The antibody Fv studied here covers two neighbouring patches on a DUF6883 domain-containing protein: a loop that runs into a helix, and a strand surface that leads to the C-terminus. VH sits mainly on the loop, while VL spans both patches.

Target: MKIPNNNLSFVADNKITEYLLSDIHEIGKHKADFFKRFGFDLSDVETFKYSLIQHSIDRDIEETKDSDFGIKYELKCEIKTPDDRNPCIVTVWIVENGQEEPKLVTAYPAK

Starting design: VH: QVQLVQSGAEVKKPGASVKVSCKAFGYTFTDYAIHWVRQAPGQGLEWVGWINPKAGATNYAQKFQGRVTMTRDTSISTAYMELSRLRSDDTAVYYCARWDYRDGALDIWGQGTMVTVSS VL: DIQMTQSPSSVSASVGDRVTIACRASESVAYFLNWYQQRPGKAPQLLIYAADDLESGVPSRFSGSGSGTDFTLTINSLQPEDFATYYCQQTFEEPLTFGGGTKLEIK

Here is the predicted structure of the unmutated complex.
Amino acid sequence: MKIPNNNLSFVADNKITEYLLSDIHEIGKHKADFFKRFGFDLSDVETFKYSLIQHSIDRDIEETKDSDFGIKYELKCEIKTPDDRNPCIVTVWIVENGQEEPKLVTAYPAK
Amino acid sequence: QVQLVQSGAEVKKPGASVKVSCKAFGYTFTDYAIHWVRQAPGQGLEWVGWINPKAGATNYAQKFQGRVTMTRDTSISTAYMELSRLRSDDTAVYYCARWDYRDGALDIWGQGTMVTVSS
Amino acid sequence: DIQMTQSPSSVSASVGDRVTIACRASESVAYFLNWYQQRPGKAPQLLIYAADDLESGVPSRFSGSGSGTDFTLTINSLQPEDFATYYCQQTFEEPLTFGGGTKLEIK
């Protein structure tokens, strides 16, 4: 089962630059360290954005949760990485109330 | 010995400000964020925010935004938290704690600083 | 904000008992969940990070389990020094909220 409207999946640039690949955000650093080890880099934000969007298209829903702002979806596993190791990750997407597009909330390595 | 040593207890009146210090020993101060956590008497723990000592970047819980300022002086390995416009419900022990981003946890804590706000 | 609910709020047990403390998040925090011990009059100390990873120097009688919204701290064979209050903390999203605490008293 795929998330709805995944042809419209959206990843904000600042989610990547200020969090998922940031060396500065103290809570996000371990996620950034992980993704950088697999070849993602701030010099090419578009490659990471594309891989996250593709994860939303290719992967099945692992879990669905209602929230006050919409429906959250957790997707697992493999993400395409520049070094072709393609690790298992979780991406979290929200379809906000009254909107159609899935928006990336976060991504992190699967445990 | 890795440790964080905080400044002494403070008694303040409502409307005043307080600045608590947190000095790091036994590790490279600029390699680890400092978080601030408070605990009102007989109550649980409440997260205030963090400072990245290398860059000086901060992030505060929304509840404290506009009243808290976190700073540091890297030359003396010391972090500071200043809370302004104090009110009686700010009475608490204020802890600084070192954030280990690799583990995602607060692995070293200061001894705490009691701040009492009373008229 | 993600709310963390601990249960029970207090528990009395004897030395040698197995004690289980629960922590529930209002929404998924994946494995981003820590446990801290606070002895009376002392600062908290880290016990467990990432839901089930034991901090260096922590006795093996402590263990953590769970993921998503439901987490458990277990103390196998309770010792006198385990008399303390225990807090969970989620680190999935800011603000990094704590549970309300569980006070463990020795009978």

All structures and outcomes are computed, so statements about binding describe how good a modelled interface looks and rest on no experiment. Numbering is sequential along each chain. Binder residues are marked VH or VL, and unmarked residues belong to the target. Each round edits the parent, the best design so far.

Round 1. What does VL F32P do in CDR-L1?

Result: The edit is predicted to be very damaging. The phenylalanine lies against H30, K31 and Y108, bridging helix and strand, and with proline the model finds no reliable binding mode. Proline probably cannot fill that space and may also distort the CDR.

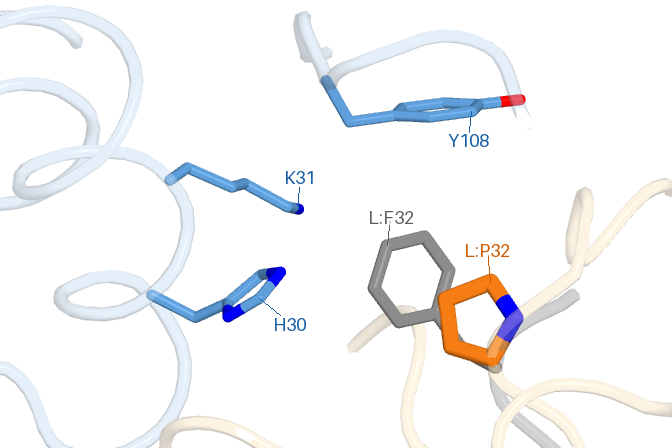
VL F32P beside H30, K31 and Y108, with the old side chain gray, the new one orange and target residues blue. Each close-up shows one of several predicted models, with close polar atoms joined by dashes; the text counts only contacts that most of the models share.

Round 2. How does VH W99N fare in CDR-H3?

Result: By the model, this variant is far less likely to bind. The tryptophan hydrogen-bonds to the E26 backbone and rests on I27, whereas the variant's placement is uncertain. Asparagine can donate a hydrogen bond too, but presumably lacks the reach and nonpolar surface.

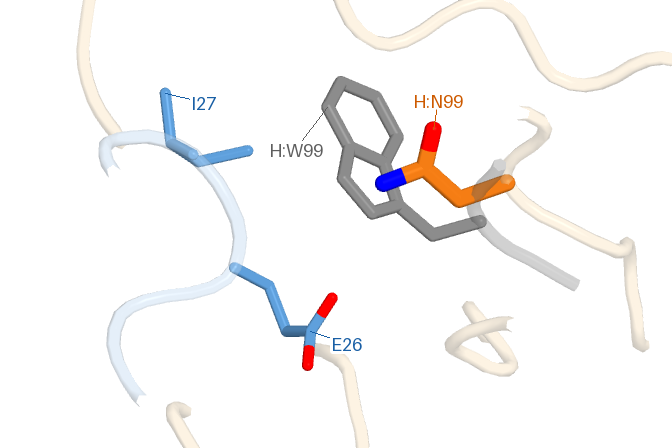
VH W99N with E26 and I27.

Round 3. What follows from VH Y101K, also in CDR-H3?

Result: Severe damage is predicted. The tyrosine leans on K29, and the lysine variant has no dependable docking. Trading a ring for a positive charge beside a target lysine may replace packing with repulsion.

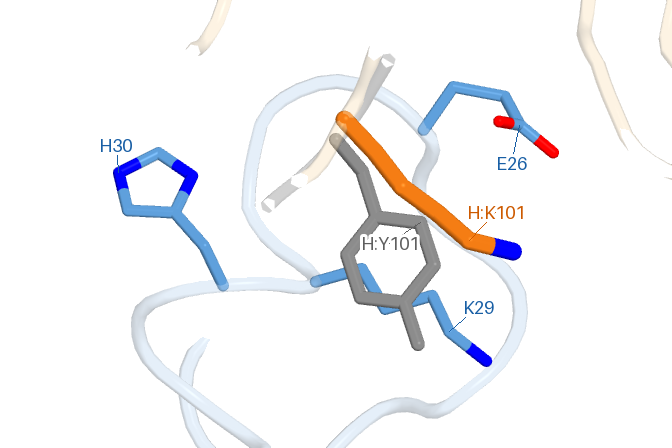
VH Y101K near E26, K29 and H30.

Round 4. What happens with VL Y31E/F92I?

Result: The pair makes binding much less likely, by the model. VL Y31 contacts Y108 and K111 and hydrogen-bonds to the P109 backbone, while VL F92 in CDR-L3 covers T106 and Y108. With both rings gone, the complex cannot be modelled with confidence. This round does not separate the two edits.

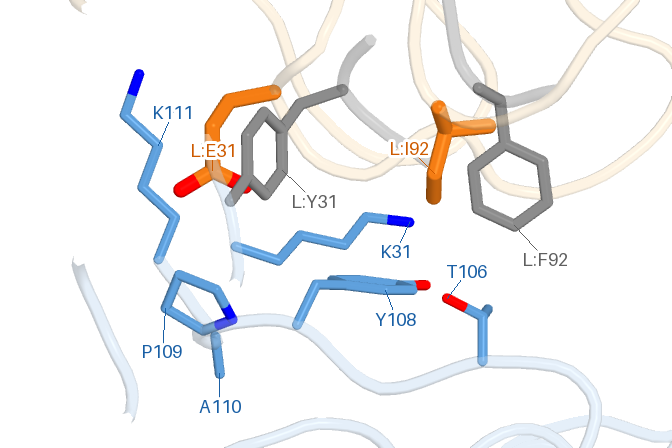
VL Y31E/F92I among K31, T106, Y108, P109 and K111.

Round 5. How does VL Y31V do on its own?

Result: It is predicted to be highly damaging, and no clear binding mode emerges. Valine is hydrophobic but short and has no hydroxyl, which suggests that the tyrosine's broad face on Y108 and K111, its bond to P109, or both matter.

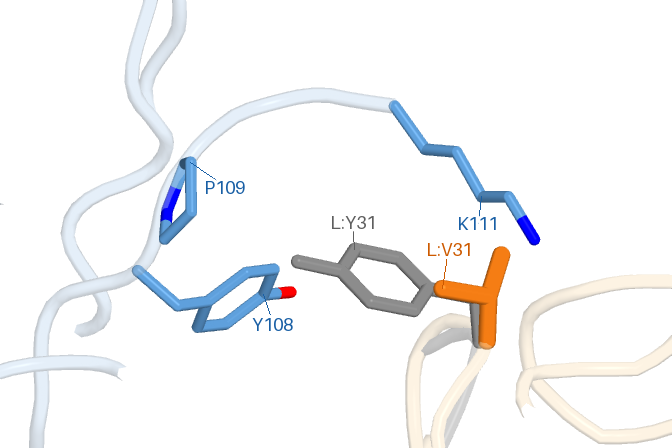
VL Y31V laid onto the parent's pose, with Y108, P109 and K111.

Round 6. What comes of VH W50M/VL A50Y?

Result: The variant is less likely to bind, by the model. VH W50 in CDR-H2 spreads over H25, E26 and I27, and VL A50 in CDR-L2 bonds through its backbone to K111. The new arrangement is too uncertain to read. Methionine may cover the loop poorly, but either edit could be responsible.

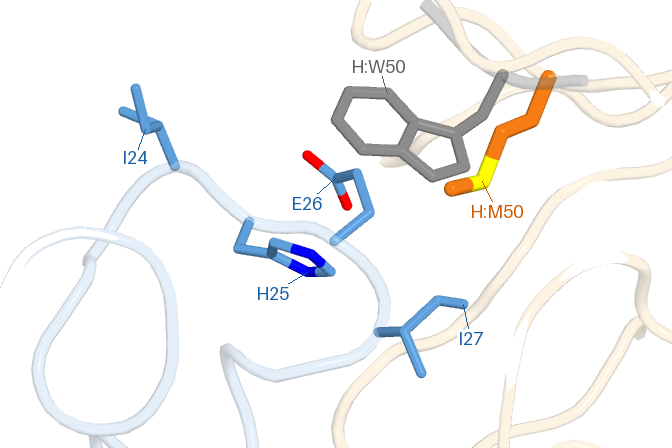
VH W50M beside I24, H25, E26 and I27.

Round 7. What does VH Y101W do?

Result: The edit is predicted to be advantageous and enters the parent. Where tyrosine touches only K29, tryptophan reaches K29, H30 and D33, so its larger ring plausibly covers the helix better. Elsewhere, VH N52 gains a hydrogen bond to the I24 backbone, VH A55 meets I24, and VH W99 settles against E26.

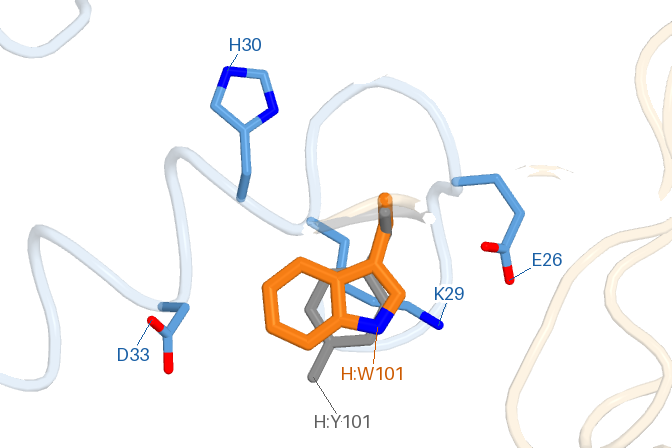
VH Y101W with E26, K29, H30 and D33.

Round 8. How does VL E94D fare in CDR-L3?

Result: Binding becomes less likely, by the model. Glutamate lies along I27, but aspartate only grazes H25 and I27, and VH W99 loses its packing against E26. Since the charge is unchanged, the shorter side chain is the likely cause.

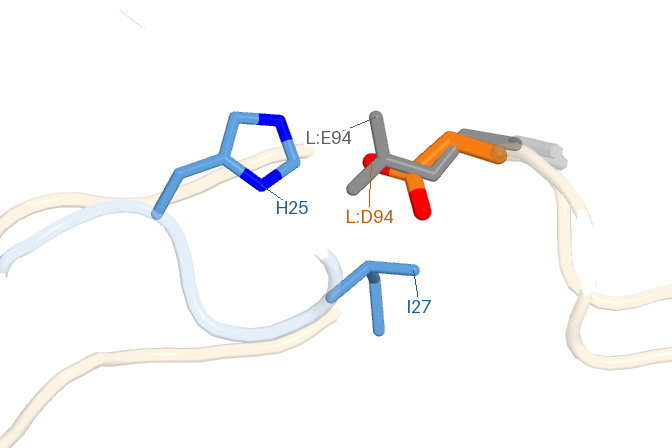
VL E94D near H25 and I27.

Round 9. What is the effect of VH W50R?

Result: The prediction is heavy damage. The tryptophan's coverage of H25, E26 and I27 gives way to an unresolved interface. Although arginine could in principle pair with E26, a flexible, charged chain seems a poor substitute for a flat ring here.

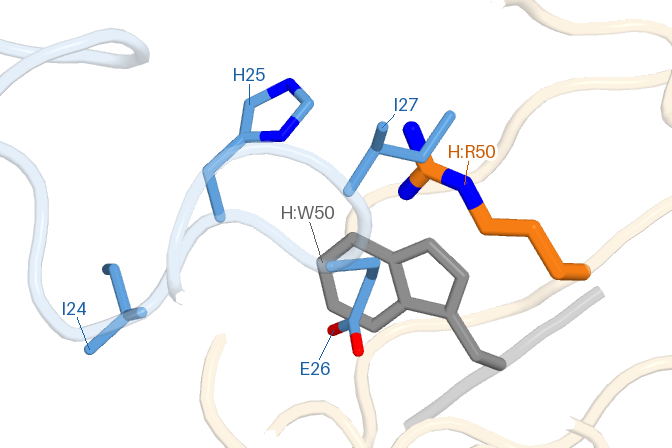
VH W50R beside I24, H25, E26 and I27.

Round 10. What happens with VL F32T?

Result: This variant is far less likely to bind, by the model, and has no trustworthy placement. Threonine lacks proline's backbone constraint yet also fares badly, pointing to loss of the ring against H30, K31 and Y108 as the shared problem.

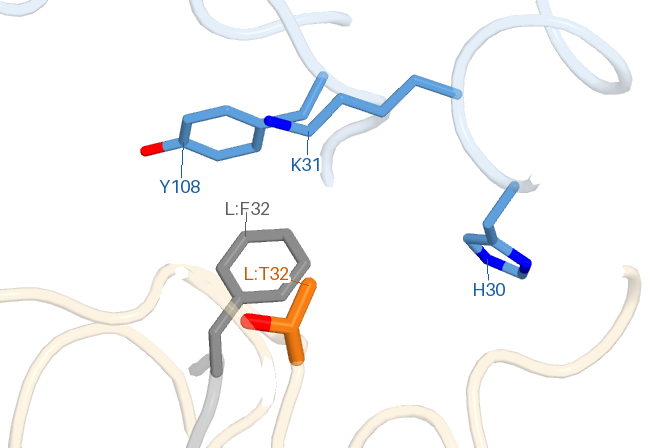
VL F32T with H30, K31 and Y108.

Round 11. What follows from VL A50F?

Result: By the model, the design is more likely to bind, and it becomes the parent. The backbone bond to K111 survives and the new ring meets H30, apparently outweighing the lost packing of VH W99 on E26. An aromatic can therefore fit here, though that does not establish how tyrosine behaves in round 6.

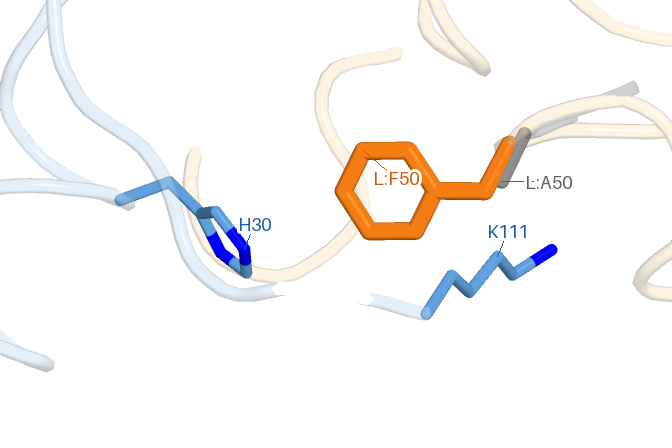
VL A50F near H30 and K111.

Round 12. How does VH N52Y do in CDR-H2?

Result: It is predicted to be very damaging. Asparagine sits against E26 and hydrogen-bonds to both that residue and the I24 backbone. With tyrosine the model cannot place the binder reliably, perhaps because the ring is too bulky for this polar niche.

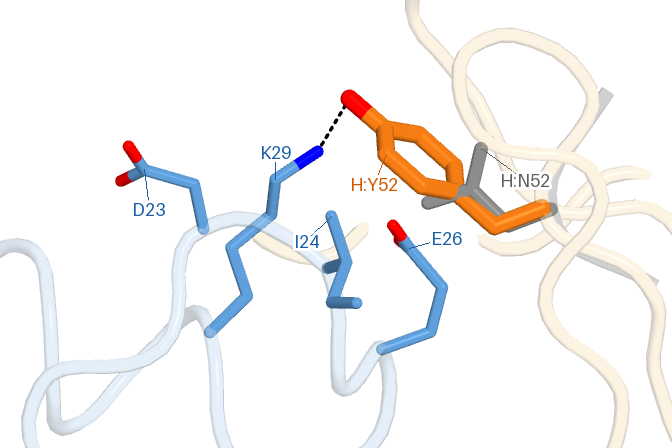
VH N52Y among D23, I24, E26 and K29.

Round 13. What comes of VH A55Y/W101Y?

Result: Together the edits are predicted to be advantageous, and both carry forward. VH Y55 keeps the alanine's contact with I24, probably offering it more surface. The restored VH Y101 touches K29 and D33 and bonds through its backbone to H30, more than it does in the starting design. Neither edit can be credited alone.

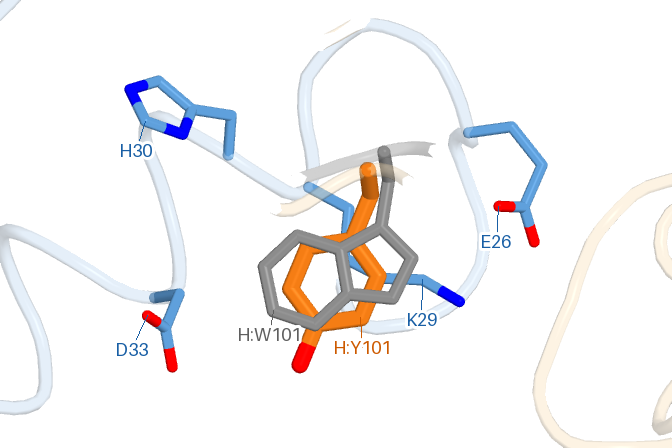
VH W101Y with E26, K29, H30 and D33.

Round 14. What does VL F50A do in this parent?

Result: The reversion makes binding far less likely, by the model. Alanine retains the backbone bond to K111 but gives up H30, supporting the inference that packing against this histidine is what makes phenylalanine valuable.

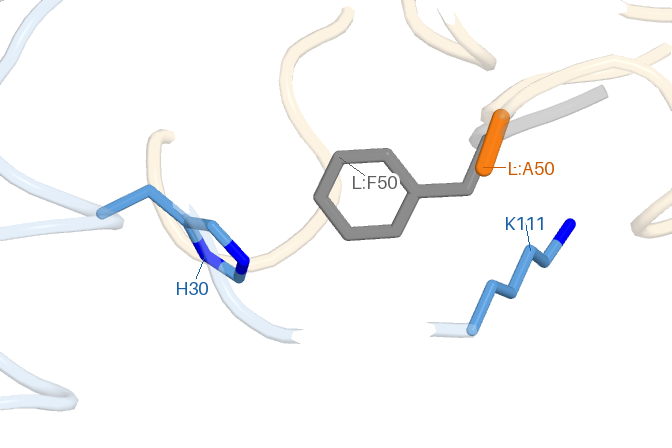
VL F50A near H30 and K111.

Round 15. How does VH N52H fare?

Result: Severe damage is predicted, with no convincing complex. Histidine can form hydrogen bonds, but its ring probably cannot reproduce the asparagine's geometry toward I24 and E26. Polarity alone appears insufficient.

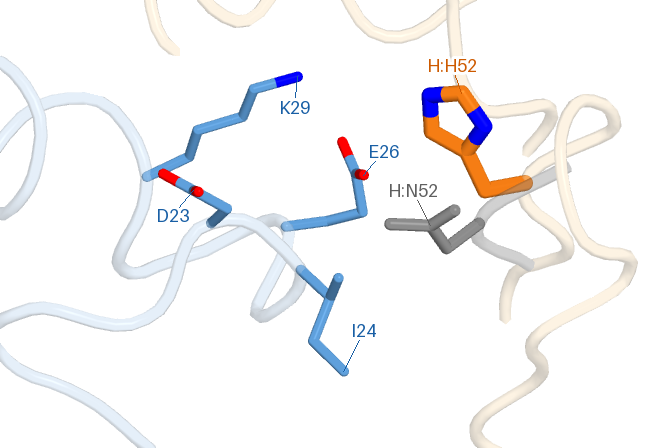
VH N52H among D23, I24, E26 and K29.

Round 16. What is the effect of VL Y31I/E94D?

Result: The combination is predicted to be highly damaging. In the parent, VL Y31 engages Y108, P109 and K111, and VL E94 now hydrogen-bonds to H25 as well as touching I27. The variant's contacts cannot be read reliably. Rounds 5 and 8 suggest that both edits may contribute.

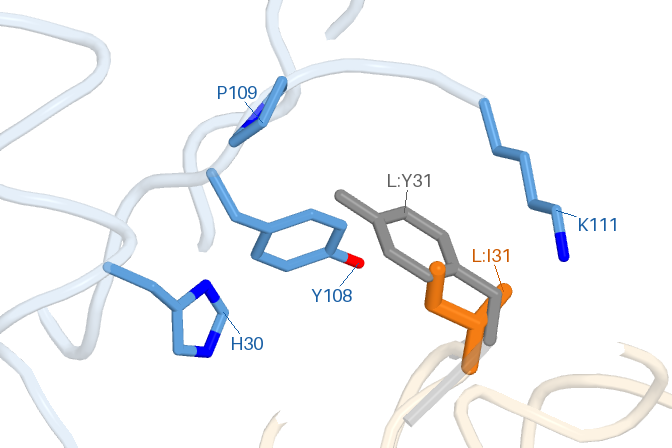
VL Y31I beside H30, Y108, P109 and K111.

Round 17. What happens with VH P53L in CDR-H2?

Result: The variant is more likely to bind, by the model, and the edit is kept. Neither proline nor leucine makes a lasting contact with the target, so the contacts do not explain the gain.

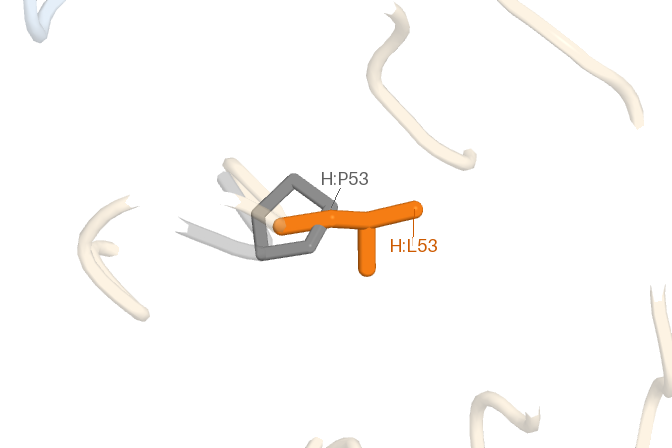
VH P53L, with no target residue close enough to be drawn.

The best design overall carries VH P53L/A55Y and VL A50F, with VH Y101 back as it began. By the model, it is far more likely to bind than the starting design, and its interface is predicted with confidence.

Final design: VH: QVQLVQSGAEVKKPGASVKVSCKAFGYTFTDYAIHWVRQAPGQGLEWVGWINLKYGATNYAQKFQGRVTMTRDTSISTAYMELSRLRSDDTAVYYCARWDYRDGALDIWGQGTMVTVSS VL: DIQMTQSPSSVSASVGDRVTIACRASESVAYFLNWYQQRPGKAPQLLIYFADDLESGVPSRFSGSGSGTDFTLTINSLQPEDFATYYCQQTFEEPLTFGGGTKLEIK

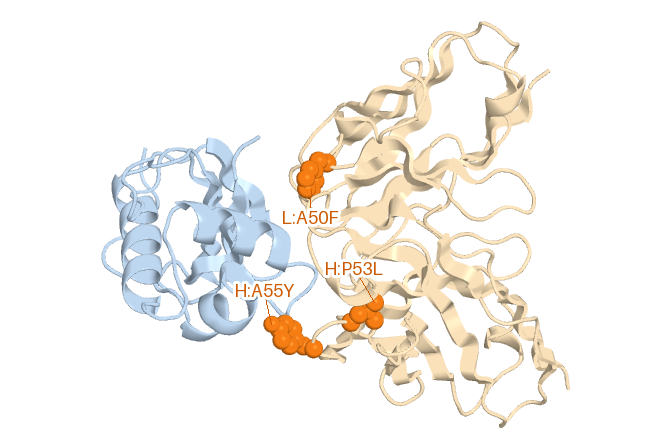
The whole final complex, with the target pale blue, the binder pale orange and side chains that differ from the start as orange spheres.

On the target's loop, the predictions favor large rings around a small polar residue: VH W50 and VH W99 over E26 and I27, with VH N52 bonding to I24 and E26. VL E94 seems to need glutamate's length to reach I27. VH Y55 beside I24 is supported only as part of a pair, and VH L53 is favored without steady contact.

On the helix and strands, they favor aromatics: tyrosine or tryptophan at VH 101 against K29 and D33, VL F50 against H30, VL F32 against K31 and Y108, and VL Y31 along Y108 to K111. VL F92 covers T106, and salt bridges join VL E27 to K72 and both VL D52 and VL D53 to K111, though no round tests these individually.

The predictions argue against replacing the interface rings with small or charged side chains, putting a ring at VH 52, or shortening VL E94.